User: The target is a DUF4168 domain-containing protein from an unclassified member of the Cyanobacteriota.

Target sequence: MIKRILTGSSIFVLLLLSGLPAQAQTQDPAPQSPEAAPEPEAAPEVDVSADEVQKFANAIREMQQIQDEAHNQAIQVLEQSGLSPDRFNEILRSQREPEAPPSTAITPDEQQQFDQAYNQILQIRQDTESRMEQAIIQEGLEIERFNQIFAMVQQSPELRQQVEQILQQGERTSRLS

Starting minibinder: SFFEKLKKLLEKAAKKNEIAQFLLIFFRLAEDDGHPPSLRRVLYSLYYFIIEKIEKEEEKEKQ

Co-folded model of the target and the binder:
Amino acid sequence: MIKRILTGSSIFVLLLLSGLPAQAQTQDPAPQSPEAAPEPEAAPEVDVSADEVQKFANAIREMQQIQDEAHNQAIQVLEQSGLSPDRFNEILRSQREPEAPPSTAITPDEQQQFDQAYNQILQIRQDTESRMEQAIIQEGLEIERFNQIFAMVQQSPELRQQVEQILQQGERTSRLS
Amino acid sequence: SFFEKLKKLLEKAAKKNEIAQFLLIFFRLAEDDGHPPSLRRVLYSLYYFIIEKIEKEEEKEKQ
């Protein structure tokens, strides 16, 4: 489907900065104090340097590329296996949830296709998460600091604008100037 | 919980959107991790935003 292109690049970046604060924080359930710029899940309101904002934005850009690659790799695995994503999901759900049987019986061929695709996609997922962590570290941020900056960007219009500027400049602005 | 709400949202979107189908696969493969890395929650927040954006764009195209 052609819609994959829209999700893989600009949409991912823009949605990161849309400001859906409660769910994006991933910390312990913090009080929802939307007016307070310093949310409890954020570090003490230590200034984020321009250098850290640049590192954060660079990491986000790399994570977007890594996610796009993982998505394309998973598509290829399923196309080669002969299972549709919908059927793969159905079989996967049925093995995890006994109350959700597949709509049709799983044939021996489907079981073999599923087992092969499952192992490859599981590896893709694990590699993707590791690569995202490495991308953050290569920029010179610790994972904990990255998460703090993410939370502060969610709560600060100024930081959000700074990150957006960097991402738009480095985003494939392949609109060709 | 946030994760259960996300799972239901992914399941609904996956019926008609291929990107959501793959996000759901990744979500289910990670569901049983006993110690998810702290980055996982940021990534799942991004999944939530992707799904909301897809649904809003689909509503606009119908109008």

Model: All structures and binding effects discussed here are calculated, and none is measured.

User: What happens when the binder takes Phe22 to Asn and Phe26 to Leu?

Model: Predicted affinity decreases sharply, so the starting design remains the parent, the best design so far. Both rings sit on binder helix 2, Phe22 against target His71, Ala74, Ile75, Leu78 and Pro85, and Phe26 against a patch including Ile121 and Ile124. The mutant cannot be placed reliably, perhaps because so much nonpolar surface disappears.

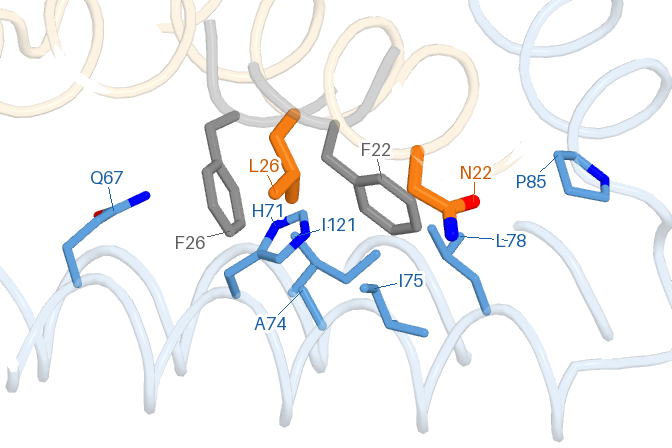
Phe22 to Asn and Phe26 to Leu near target His71, Ile75 and Ile121, with old side chains gray, new ones orange and target residues blue. These views use one predicted model apiece and draw its polar contacts as dashes; the text counts only contacts that most of the models share.

User: What about Glu11 to Asn, Glu18 to Gly and Leu24 to Met?

Model: The calculation strongly disfavors this mutant and finds no dependable binding arrangement. In the parent, Glu11 on helix 1 lies near the like-charged target Glu97, Glu18 has no lasting contact, and Leu24 touches target Asn89. Those contacts explain little, though glycine might destabilize helix 2.

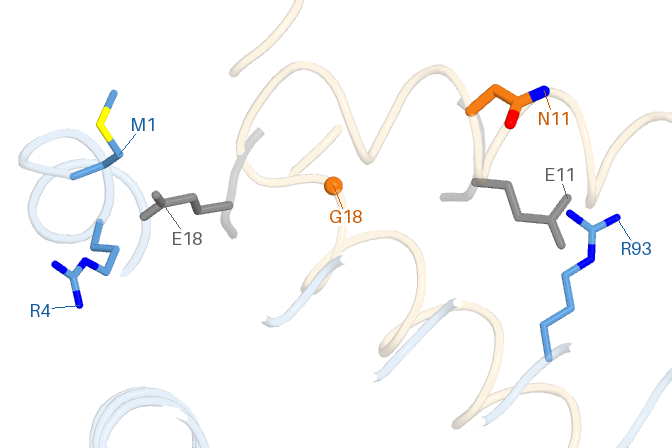
Glu18 to Gly and Glu11 to Asn, laid onto the parent's pose, with target Met1, Arg4 and Arg93.

User: And Ile25 to Ser, Phe26 to Met and Leu43 to Val?

Model: The modelled interface deteriorates badly, leaving the binder's position uncertain. The parent's Ile25 rests on target Phe88 and Asn89, and Leu43, on helix 3, meets target Met132. Shrinking both while removing the Phe26 ring probably costs hydrophobic packing, but the swaps cannot be judged separately.

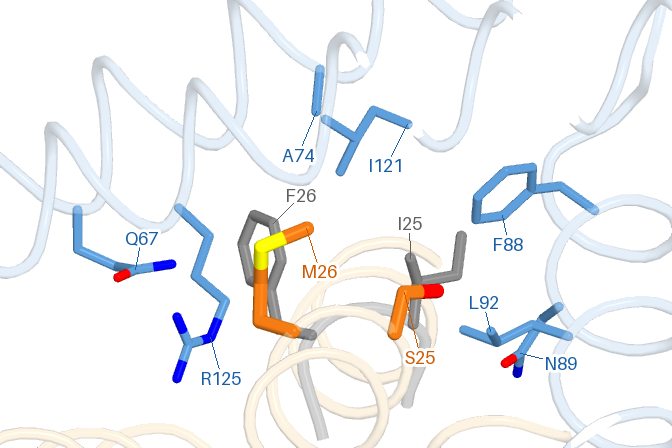
Phe26 to Met and Ile25 to Ser beside target Phe88, Asn89 and Ile121.

User: How does Phe49 to Ile fare alone?

Model: Predicted affinity increases, and this mutant becomes the parent. On helix 3, Phe49 touches target Leu15 and Leu20, whereas Ile49 meets Leu14 and Phe150. The binder shifts: its Leu23 reaches target Gln67 and its His35 hydrogen-bonds to target Glu129, while its Leu39 loses three hydrophobic partners. The smaller side chain may allow a better overall seating.

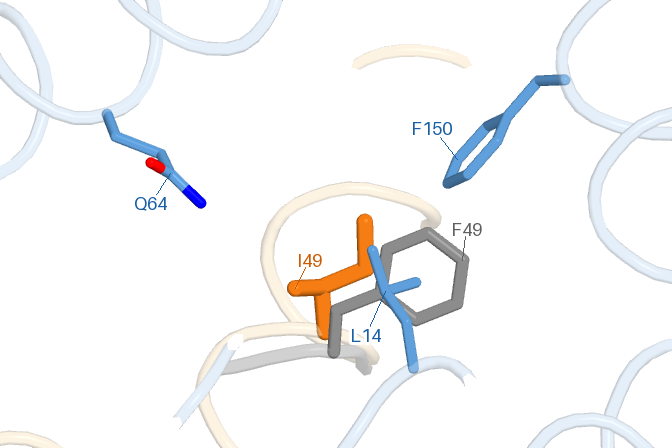
Phe49 to Ile near target Leu14, Gln64 and Phe150, with the old binder laid onto the new pose.

User: Staying on helix 3, what do Arg41 to Gln and Ser45 to Asn do?

Model: The modelled interface improves, and both swaps carry forward. Gln41 rests on target Asn147 as the arginine does. Asn45 keeps the serine's contact with target Phe150 and adds a hydrogen bond to Asn147, while a shift brings binder Glu18 against target His71. The amide pairing is a plausible contributor, although neither swap is isolated.

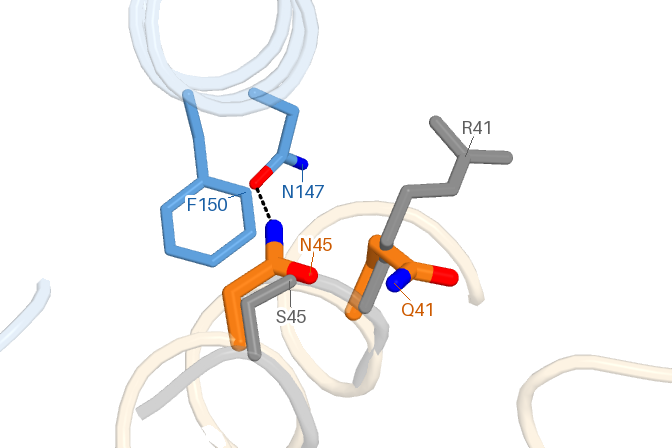
Ser45 to Asn and Arg41 to Gln beside target Asn147 and Phe150.

User: What comes of Ile19 to Glu, Pro36 to Leu and Ser38 to Pro?

Model: Predicted affinity is essentially unchanged, so the parent stays. On helix 2, Glu19 leans on target His71, which Ile19 only grazes. Loop position 36 has no steady partner either way, and position 38, early in helix 3, keeps its backbone hydrogen bond to target Asn147. A shift costs a few contacts elsewhere, with little net effect.

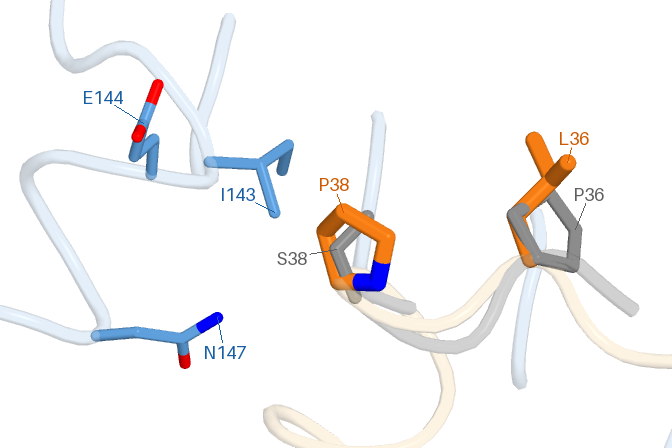
Ser38 to Pro and Pro36 to Leu near target Ile143, Glu144 and Asn147.

User: What about Arg28 to His, on helix 2?

Model: The swap is disfavored by the calculation. Arg28 hydrogen-bonds to target Asn89 and lies along Leu92 and Arg93, despite the latter's like charge. His28 touches Leu92 and Arg96 but loses the Asn89 bond, possibly because it is too short.

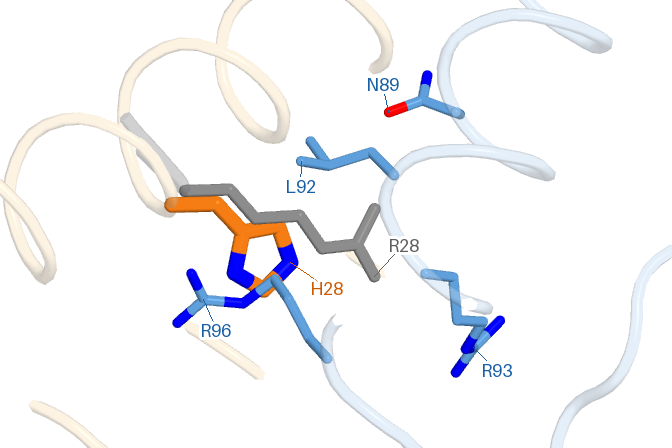
Arg28 to His among target Asn89, Leu92, Arg93 and Arg96.

User: And Tyr47 to Leu, on helix 3?

Model: Predicted affinity decreases. Either side chain only brushes target Gln67, so direct contacts don't explain it. The binder shifts, gaining some packing through Ile19 and Ile49 but losing some through Glu18 and Leu23, along with Gln21's hydrogen bond to target Asp86. The ring may help position the binder's helices.

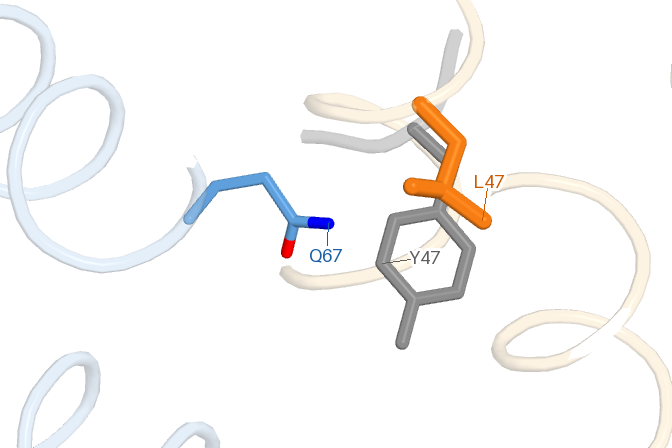
Tyr47 to Leu beside target Gln67.

User: How do Ile19 to Leu, Leu24 to Tyr and Val42 to Ile turn out?

Model: This mutant is heavily disfavored by the calculation and has no trustworthy placement. In the parent, Ile19 skims target His71, Leu24 touches target Asn89, and Val42 on helix 3 nestles among target Met63, Ile136 and Phe146. Isoleucine could crowd that pocket, but the other swaps may also contribute.

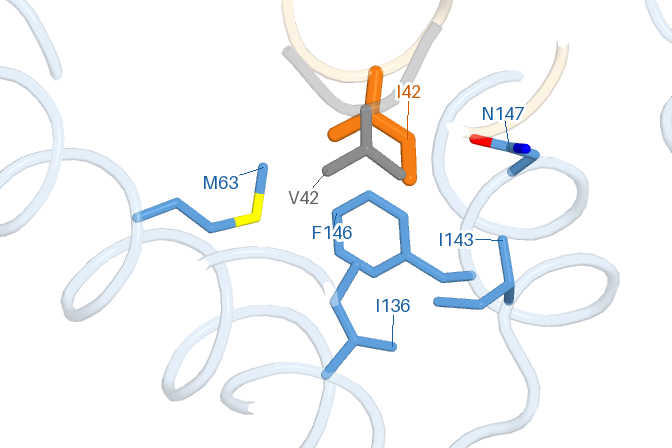
Val42 to Ile among target Met63, Ile136 and Phe146.

User: Suppose Leu24 to Tyr comes with Phe22 to Thr?

Model: The modelled interface deteriorates. Tyr24 still touches target Asn89. Thr22 hydrogen-bonds to target His71 and keeps Ala74 and Ile75, but no longer reaches Leu78 or Pro85. The binder shifts, and its Gln21 and Arg28 both lose hydrogen bonds to Asn89, which may outweigh the gains.

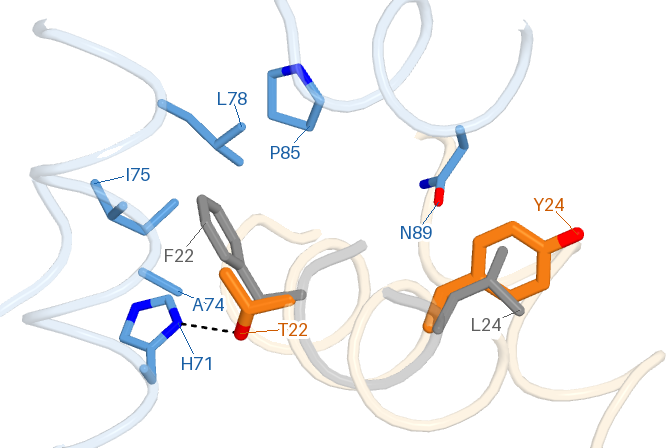
Phe22 to Thr and Leu24 to Tyr near target His71, Ile75, Pro85 and Asn89.

User: What about Lys7 to Arg, Leu39 to Met and Leu43 to Phe?

Model: Together they decrease predicted affinity. On helix 1, Arg7 fails to keep the lysine's salt bridge with target Glu97. On helix 3, Met39 trades target Glu129 for Ile143, and Phe43 adds target Met132. The missing bridge and packing lost elsewhere as the binder shifts are possible causes.

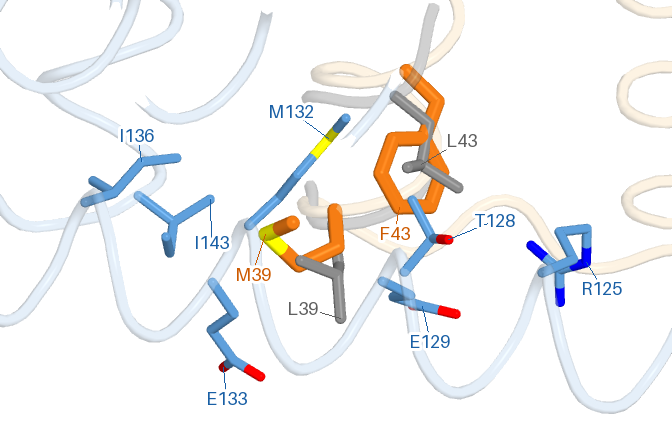
Leu39 to Met and Leu43 to Phe near target Glu129, Met132, Glu133 and Ile143.

User: And Lys7 to Leu with Phe26 to His?

Model: The calculation disfavors the pair. Uncharged Leu7 cannot form the salt bridge to target Glu97. His26 keeps target Ile124 and Arg125, adding a backbone hydrogen bond to the latter, but loses Ala70 and Ile121. A polar ring may suit this largely nonpolar patch poorly.

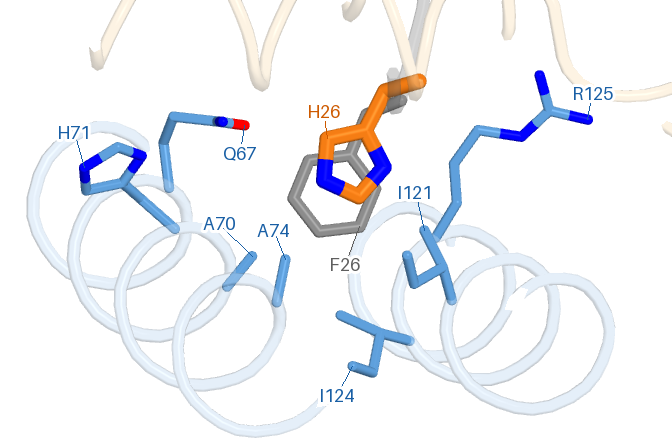
Phe26 to His near target Ala70, Ile121, Ile124 and Arg125.

User: What do Phe22 to Ile, Tyr47 to Phe and Lys53 to Gln give?

Model: Predicted affinity increases, and all three swaps enter the parent. Ile22 stays nonpolar and keeps the ring's target partners except Leu78. Phe47 remains aromatic and still skims target Gln67. On helix 3, Gln53 settles against target Leu14, whereas the lysine only grazes Gln64. With the accompanying shift, binder Glu18 reaches target Ile75 and binder Glu31 meets target Arg96. No single swap can take the credit.

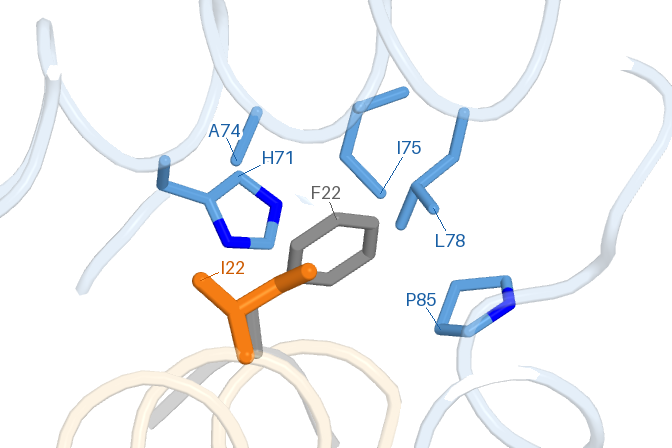
Phe22 to Ile among target His71, Ala74, Ile75, Leu78 and Pro85.

User: With target Arg93 so close, what does Arg28 to Asp do?

Model: The modelled interface deteriorates. Asp28 does form a salt bridge with Arg93, as does binder Glu11. However, the short side chain gives up the hydrogen bond to target Asn89 and the packing on Leu92, and binder Gln21 loses its own bond to Asn89. Complementary charge apparently cannot make up for this.

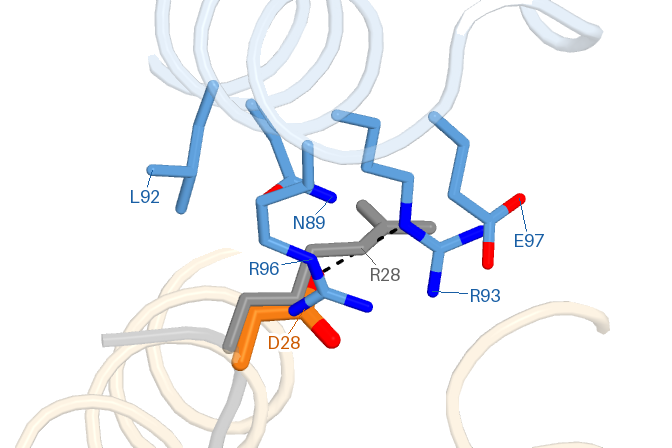
Arg28 to Asp near target Asn89, Leu92, Arg93 and Arg96.

User: And Arg28 to Gln?

Model: Predicted affinity holds about level, and the parent keeps its arginine. Gln28 preserves the hydrogen bond to target Asn89 and the packing on Leu92 and Arg93. Since histidine and aspartate both lose that bond, reach and hydrogen bonding seem to matter more here than charge.

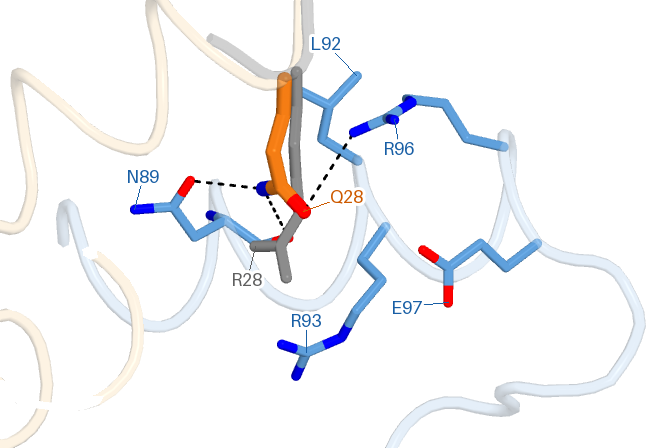
Arg28 to Gln near target Asn89, Leu92, Arg93 and Arg96.

User: How about Glu18 to Phe, Glu31 to Phe and Gln53 to Asn?

Model: A large decrease in affinity is predicted. Phe18 gains target Pro85 but loses the glutamate's hydrogen bond to His71. In the loop, Phe31 lies on target Arg125 and Glu129, giving up a salt bridge with Arg96. Asn53 adds a hydrogen bond to the backbone of target Leu14, while binder Arg40 loses its bridge to Glu129. The added packing seems a poor exchange for the lost polar pairs.

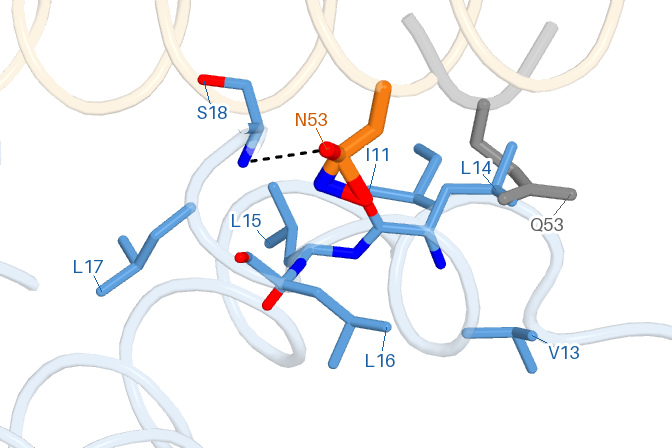
Gln53 to Asn beside target Leu14 and Leu15.

User: What happens with Leu39 to Ala and Val42 to Ala?

Model: The modelled interface is about as good as before, and the parent is retained. Ala39 keeps target Glu133 but loses Glu129. Ala42 keeps target Phe146, loses Met63 and Ile136, and gains a backbone hydrogen bond to Asn147. This stretch of helix 3 appears to tolerate less bulk, perhaps because new contacts by binder Ser38 and Arg40 compensate.

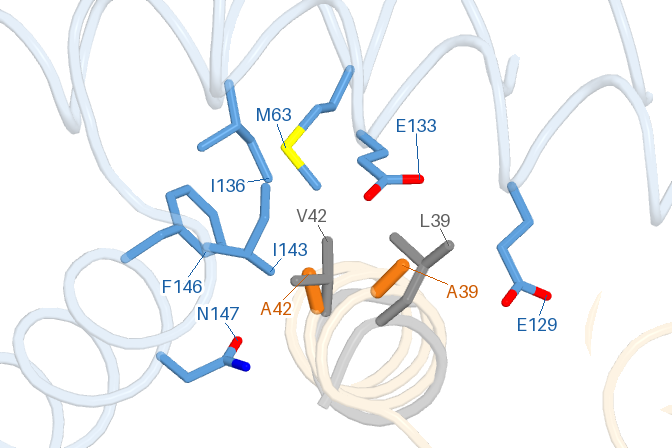
Val42 to Ala and Leu39 to Ala near target Met63, Glu133, Ile136 and Phe146.

User: And Glu18 to Trp with Ile25 to Leu?

Model: Predicted affinity decreases steeply, and no reliable complex emerges. Tryptophan removes the glutamate that bonds to target His71, while leucine changes the shape presented to target Phe88 and Asn89. Either could be responsible.

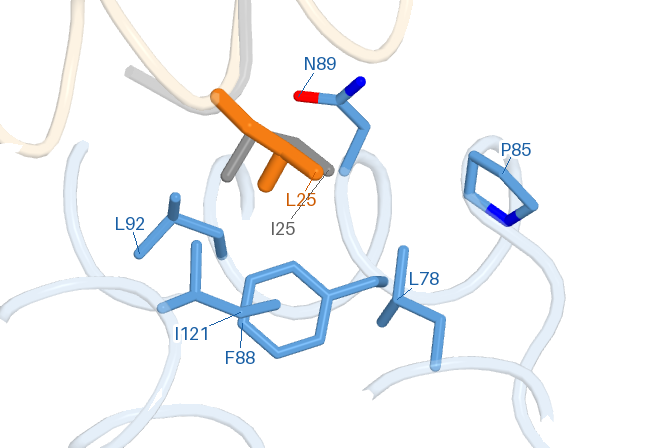
Ile25 to Leu, laid onto the parent's pose, near target Phe88, Asn89 and Leu92.

User: What about Phe26 to Ile and Leu43 to Arg?

Model: The modelled interface deteriorates greatly. Ile26 touches only target Arg125, losing Ala70, Ala74 and Ile121. Arg43 forms a salt bridge with target Glu129, but loses Met132 and sits near the like-charged Arg125. Reduced hydrophobic packing at both positions is a likely explanation.

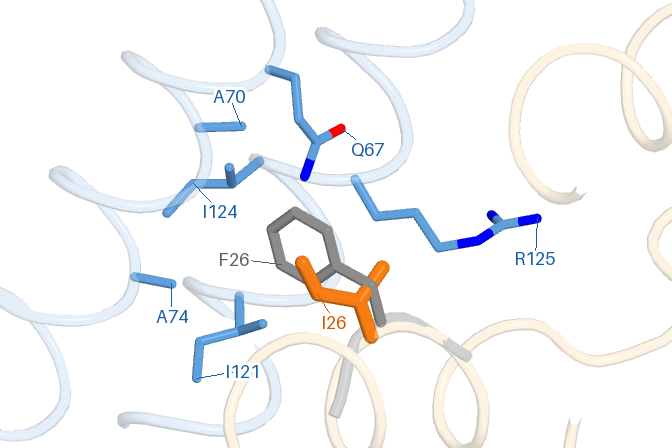
Phe26 to Ile near target Ala70, Ala74, Ile121 and Arg125.

User: Which design comes out best, and what does this target want from a binder?

Model: The best carries Phe22 to Ile, Arg41 to Gln, Ser45 to Asn, Tyr47 to Phe, Phe49 to Ile and Lys53 to Gln. Its modelled interface is confidently predicted and far better than the starting one.

Final sequence: SFFEKLKKLLEKAAKKNEIAQILLIFFRLAEDDGHPPSLRQVLYNLFYIIIEQIEKEEEKEKQ

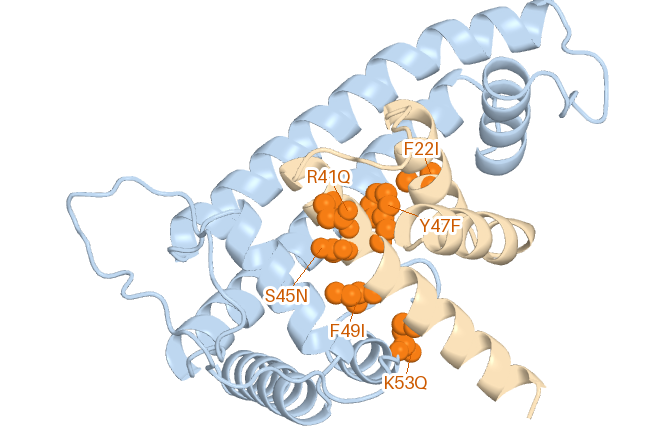
The final complex, with the target pale blue, the binder pale orange and side chains that differ from the start as orange spheres.

The predictions favor a nonpolar face on binder helix 2: Ile22 against target Ala74 and Ile75, Ile25 against Phe88, Phe26 against Ile121, and Leu29, never varied, against Leu92, Tyr118 and Leu122. Position 28 does best with a long hydrogen-bonding side chain, arginine or glutamine, that reaches target Asn89.

On helix 3, they favor isoleucine at 49 near target Phe150, an aromatic ring at 47, and amides at 41 and 45 beside target Asn147, while 39 and 42 tolerate alanine. Around the edges, the best design pairs binder Lys7, Glu18, Glu31 and Arg40 with target Glu97, His71, Arg96 and Glu129, respectively.

The calculations argue against histidine or aspartate at 28. Mutants that replace Lys7, Glu18, Leu24, Ile25, Phe26 or Leu43 are also consistently disfavored, though that evidence comes only from combined swaps.